# Tuning a minibinder against an actinomycete protein

The target was a nucleoside diphosphate kinase-like domain-containing protein from Actinomycetes.

Target sequence: MRICWTTLPGFALPARCDLSPSTHALVKPDGVARGLSGAVVSALRGAGLDVEAVGSFRLRAADARRWLPEKADEPDGAATLAYLCEGPVELLAVRGEDAIRRTLAVKRRLRAELGCGERRNVMHCPETLGERDHERAVFAELLGRRTAR

Starting minibinder sequence: MKYKDMSPEQREELWKIIRFVLPDTNENLAAVFGIDPEDLSDGPLTEEQQERLGQKWLDRFQSQ

Folding the sequences together gives this model.
């Protein structure tokens, strides 16, 4: 038996929620600073995806290391982690058919149109289910600590 | 903090997070509620279920 996720409080999904995989997008500090969150939301919705703004937060260094543990061992990893902590990011929940692939396509398009280099490139989204699950846990705990405070 | 002490705005912020992490399968959802998957209904969550789920996530976020 499958549960329709639309029965949960405040849940905004299409009527056929059991057919809707999920992912997320993170508007990076450059994207937030340039006021591009609306453009990211519009591009995702234009690709047929449902988008909900989950929250905004600023990563601390420890949070960035938890998100990207491999960066501690990379030559330029410290610079990447420092950049991600420079200002607020915005987390977007994304749902829809083939959501990971479609969100990745939107990311690539927006980076080509609006990006300013390899780091300052508007938005992030996971490329695999493993990345999605890991990042989902990290970001939810960050936002939850702030809500519980 | 107790779920019952949260403002409507705080509850909505919490529910945005819960919806973000919510599992995609009935087995995972049943585990979150601590019930048998066969006991899940098609209707909306009861107020009791909402409070139990909300408090469970608050406790998780407040742990050391």

Nothing here was measured: the structures were computed, and every statement about binding was inferred from them.

## Helices 1 and 3

The first mutant, F61T, had lower predicted affinity than the starting design, which remained the reference for building and judging mutants. Phe61, in binder helix 3, had rested on target Gly144, where the absence of a side chain can let a ring lie close to the backbone. The smaller threonine found no lasting partner. The binder shifted, and its Asp24 lost polar links to target Ser22 and Arg132.

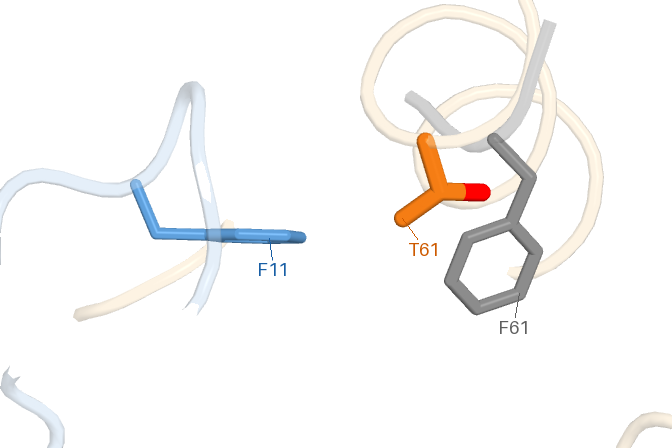
F61T near target Phe11, with the old binder overlaid on the new pose, the old side chain in gray, the new one in orange and the target in blue. Each close-up shows one of several predicted models, with close polar atoms joined by dashes; the text counts only contacts that most of the models share.

With I17F/F61Q, predicted affinity decreased sharply. Ile17 in binder helix 1 had sat against target Ala140 and Leu143, and the mutant could not be placed reliably. Crowding at position 17, loss of the Phe61 ring, or both may have been responsible.

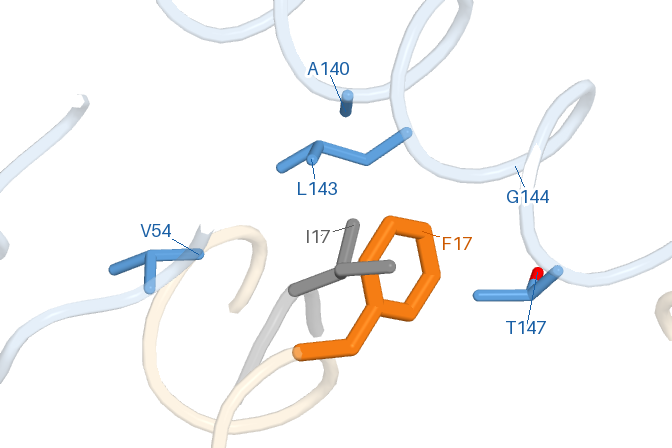
I17F among target Val54, Ala140, Leu143, Gly144 and Thr147.

L14F made the modelled interaction much weaker. Leu14, also in binder helix 1, had leaned on target Thr147. No dependable binding arrangement emerged with phenylalanine, perhaps because a rigid ring could not fit where leucine had.

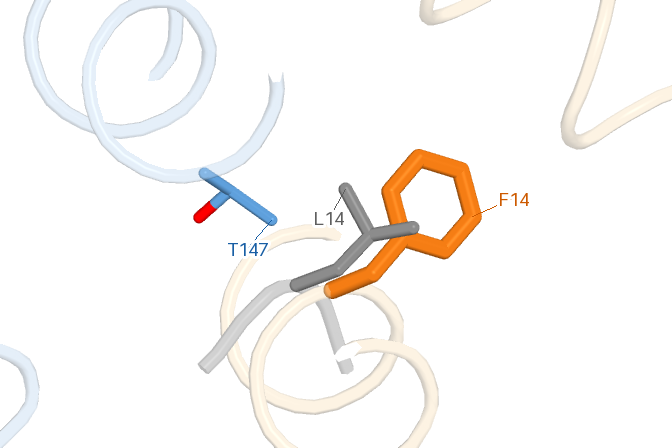
L14F beside target Thr147.

F20R was predicted to diminish binding greatly. Phe20 had reached from binder helix 1 into a largely nonpolar pocket formed by target His24, Val54, Leu91, Ala93, Arg136 and Ala140. The mutant's position was uncertain, but burying a charge there would plausibly be costly.

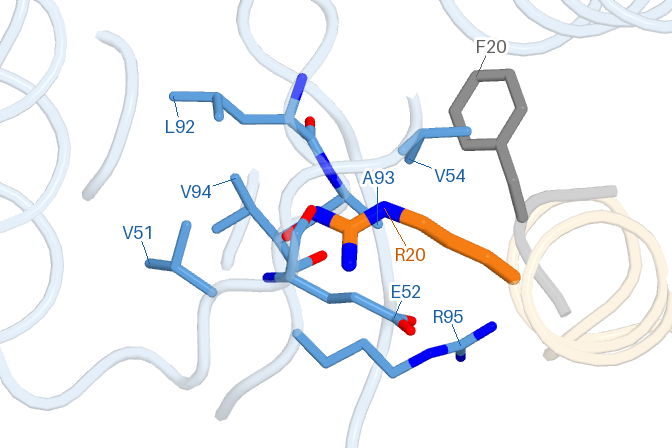
F20R overlaid on the earlier pose, near target Glu52, Val54, Ala93 and Arg95.

## The end of helix 1 and the adjoining loop

D24M left predicted affinity about the same and was not kept. Asp24, in the binder loop after helix 1, had hydrogen-bonded to target Ser22 and formed salt bridges with target Arg95 and Arg132. In a shifted pose, methionine only grazed target Cys17. The contacts did not explain why this cost so little.

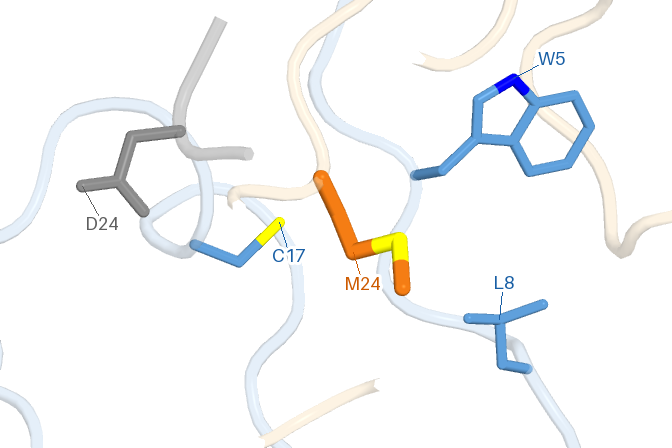
D24M with target Trp5, Leu8 and Cys17, the old binder overlaid on the new pose.

Predicted affinity was lower for L22I/R60A. Leu22, at the end of binder helix 1, had nestled against target Trp5 and Leu8, whereas isoleucine, which branches nearer the backbone, held no stable contact. The binder moved, and its Ala60 in helix 3 met target Phe11, although Arg60 had had no regular partner. Losing the leucine packing may have mattered, but neither substitution was tested alone.

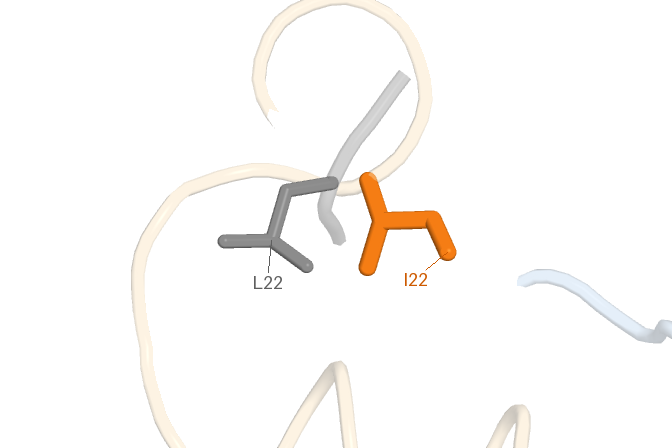
L22I with the old binder overlaid on the new pose and no target residue near enough to draw.

The modelled interaction became far weaker with V21F/L22F. Binder Val21 had only brushed target Arg136 and Ala140, while binder Leu22 lay against target Trp5 and Leu8. Adjacent rings may have been too bulky for this end of the helix, though there was no trustworthy pose to confirm it.

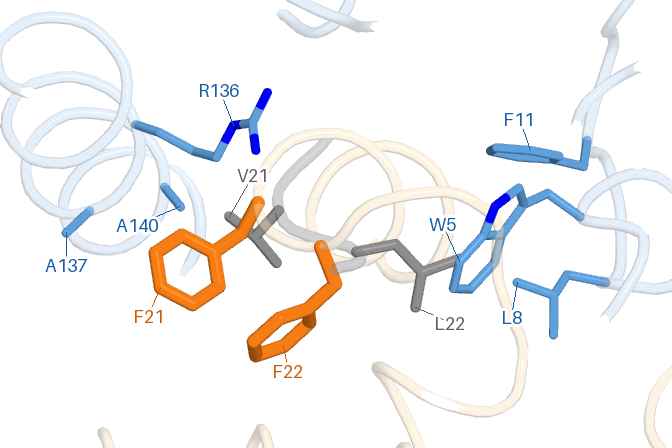
V21F/L22F overlaid on the earlier pose, with target Trp5, Leu8, Phe11, Arg136, Ala137 and Ala140.

F20D decreased predicted affinity steeply. Aspartate replaced the ring that had filled the pocket around target Val54 and Leu91, and the binder had no reliable placement. With either charge faring so poorly, the pocket appeared to need a hydrophobic occupant.

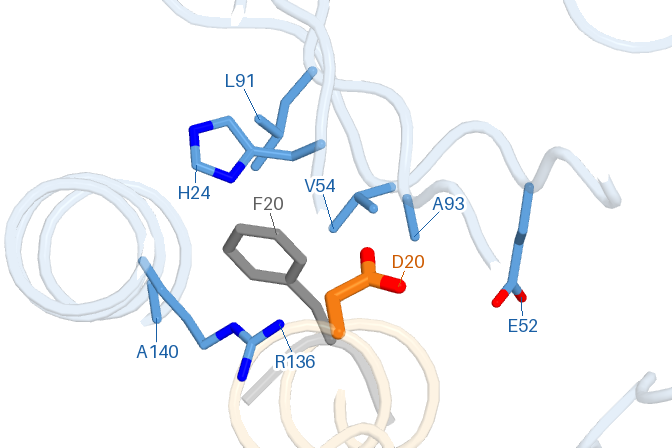
F20D overlaid on the earlier pose, among target His24, Val54, Leu91, Ala93, Arg136 and Ala140.

N26S was predicted to diminish binding. Asn26 in the binder loop had touched target Ile3 and hydrogen-bonded to its backbone. Serine, possibly too short to reach, kept neither interaction, and the pose changed.

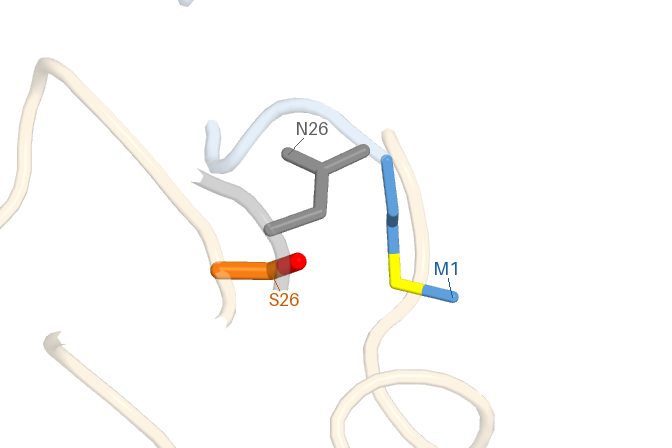
N26S near target Met1, the old binder overlaid on the new pose.

For N26E, predicted affinity was essentially unchanged, and the starting design stayed the reference. Glutamate gave up target Ile3 but packed against target Arg2 and formed a salt bridge with it, which may have offset the loss.

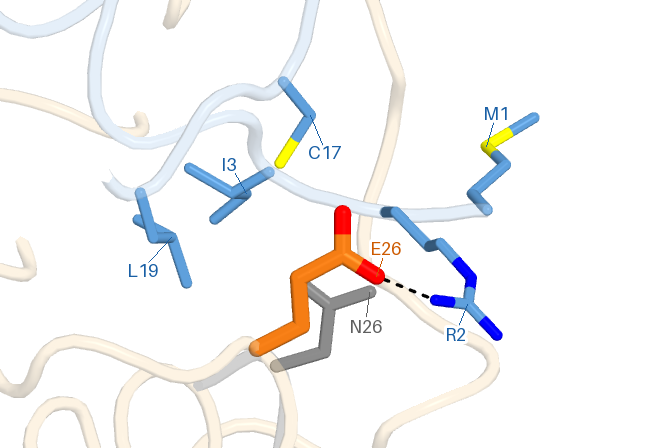
N26E with target Met1, Arg2, Ile3, Cys17 and Leu19.

R19Q weakened the modelled interaction. Arg19 in binder helix 1 had formed a salt bridge with target Glu52, hydrogen-bonded to the backbone of target Pro9, and lain along target Gly10 and Phe11. Glutamine, shorter and neutral, met target Leu13 instead. New contacts elsewhere, including a hydrogen bond from binder Glu13 to target Thr147, apparently did not make up for arginine's charge and reach.

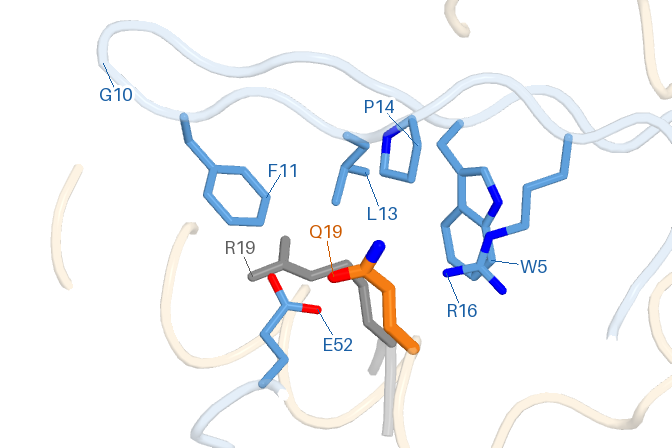
R19Q near target Gly10, Phe11, Leu13 and Glu52.

## The loop after helix 2 and the end of helix 3

L40Y/Q62R increased predicted affinity and became the new reference. Binder loop residue Leu40 had packed against target Ile3, yet tyrosine made no persistent contact. In binder helix 3, Gln62 had rested on target Ala148, which arginine merely skimmed. These contacts did not account for the gain, and neither substitution could be credited separately.

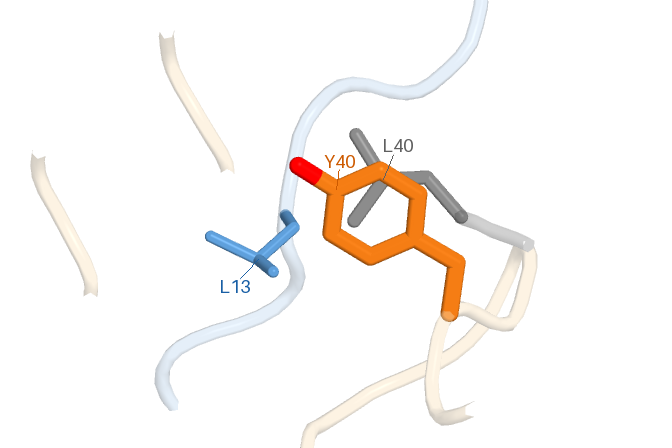
L40Y near target Leu13, the old binder overlaid on the new pose.

## The junction of helices 1 and 2

T25I was predicted to boost binding greatly and joined L40Y/Q62R in the reference. Thr25 in the binder loop had lightly touched target Leu19, and isoleucine made only glancing contact with target Met1, Arg2, Ile3 and Arg136. However, the binder settled into a different pose. The backbones of its Val21 and Pro23 gained hydrogen bonds to target Arg136, and its Arg19 regained target Phe11, while its Leu22 lost a backbone hydrogen bond to target Arg95. The benefit probably came more from this repositioning than from isoleucine's own packing.

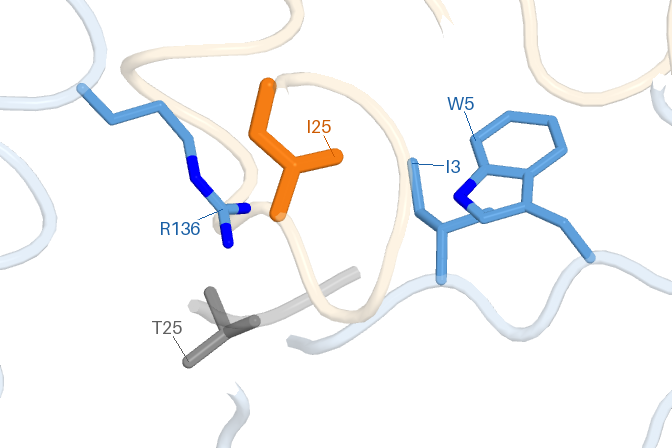
T25I with target Ile3, Trp5 and Arg136, the old binder overlaid on the new pose.

Predicted affinity was far lower with D24W/L29Y. In the current reference, binder Asp24 had formed salt bridges with target Arg2, Arg132 and Arg136 and hydrogen bonds with target Ser22. Tryptophan offered only packing against target Asp133 and Arg136. In binder helix 2, Leu29 had touched target Asp133, but tyrosine found no steady partner. The pose shifted, and binder Phe20, Val21 and Pro23 lost their backbone hydrogen bonds to target Arg136. Either substitution could have disrupted that network.

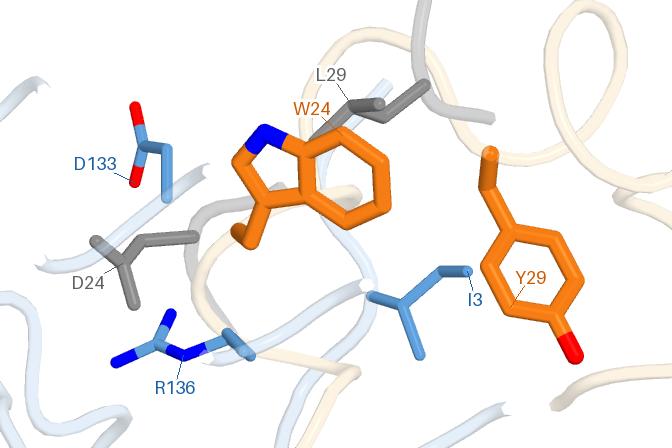
D24W/L29Y with target Ile3, Asp133 and Arg136, the old binder overlaid on the new pose.

V21F, this time alone, left the modelled interaction much weaker. The ring packed against target Arg136, Ala137 and Ala140, but the backbone hydrogen bonds from binder positions 21 and 23 to target Arg136 disappeared, as did contact between binder Pro23 and target Trp5. The extra bulk seemed to displace more valuable interactions, consistent with the V21F/L22F result.

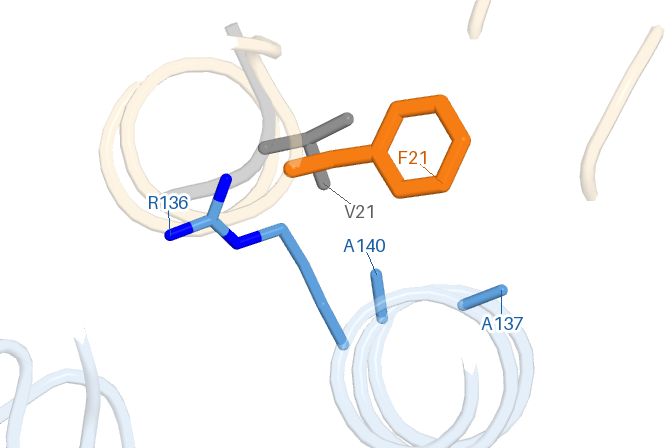
V21F against target Arg136, Ala137 and Ala140.

N26S, made on the updated reference, gave higher predicted affinity and was kept. Binder Asn26 now hydrogen-bonded to target Asp133 rather than Ile3, and serine preserved that bond. Binder Pro23 gained a backbone hydrogen bond to target Ser22, and binder Leu29 met target Arg136. The shorter side chain may have let the loop sit closer, whereas in the starting pose the same substitution had left it without a partner.

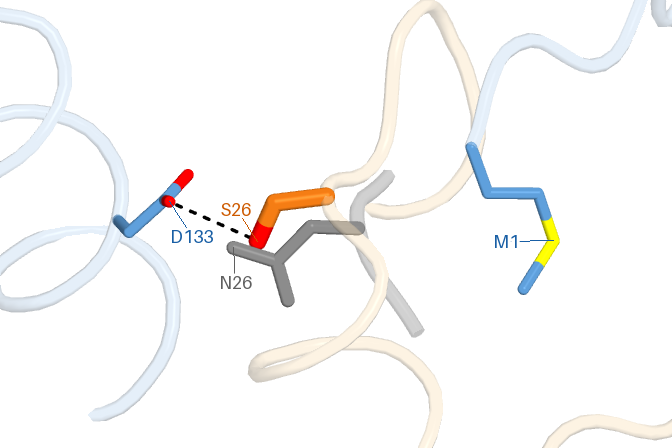
N26S with target Met1 and Asp133.

## The whole interface

The best design carried T25I/N26S/L40Y/Q62R. Its predicted affinity was far higher than that of the starting design, and its interface was modelled with confidence.

Final sequence: MKYKDMSPEQREELWKIIRFVLPDISENLAAVFGIDPEDYSDGPLTEEQQERLGQKWLDRFRSQ

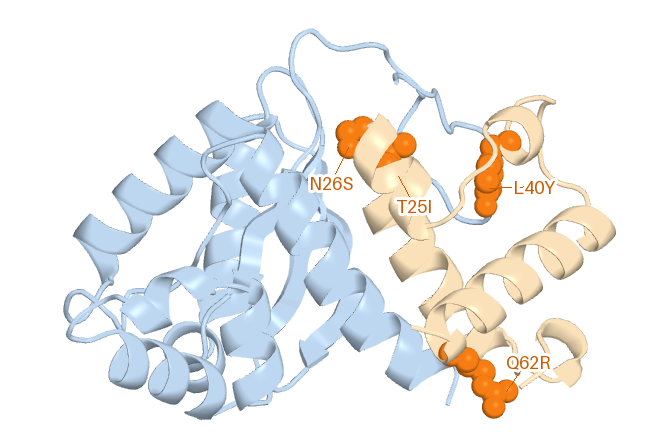
The final complex, with the target in pale blue, the binder in pale orange and the side chains changed by T25I/N26S/L40Y/Q62R as orange spheres.

The predictions favored a binder anchored by helix 1. That meant a hydrophobic ring at position 20 for the pocket around target Val54 and Leu91, and a long, positive side chain at 19 for target Glu52 and the nearby backbone. Aliphatic residues were retained at binder positions 14, 17 and 22, though only 14 was tested alone. In helix 3, Phe61 was preferred against target Gly144. Binder Tyr40 ended up against target Trp5 and Leu8, but its contribution was never separated from that of binder Arg62.

Around the loop after helix 1, the models favored binder Ile25, a small hydrogen-bonding Ser26 once target Asp133 was within reach, and a compact Val21 that left the backbone free to bond with target Arg136. Binder Asp24 seemed dispensable at first but belonged to a polar network in the later pose. The predictions argued against a charge at binder position 20, aromatic bulk at 14 or 21, large rings at 24 and 29 together, and shorter polar replacements for Arg19 or Phe61.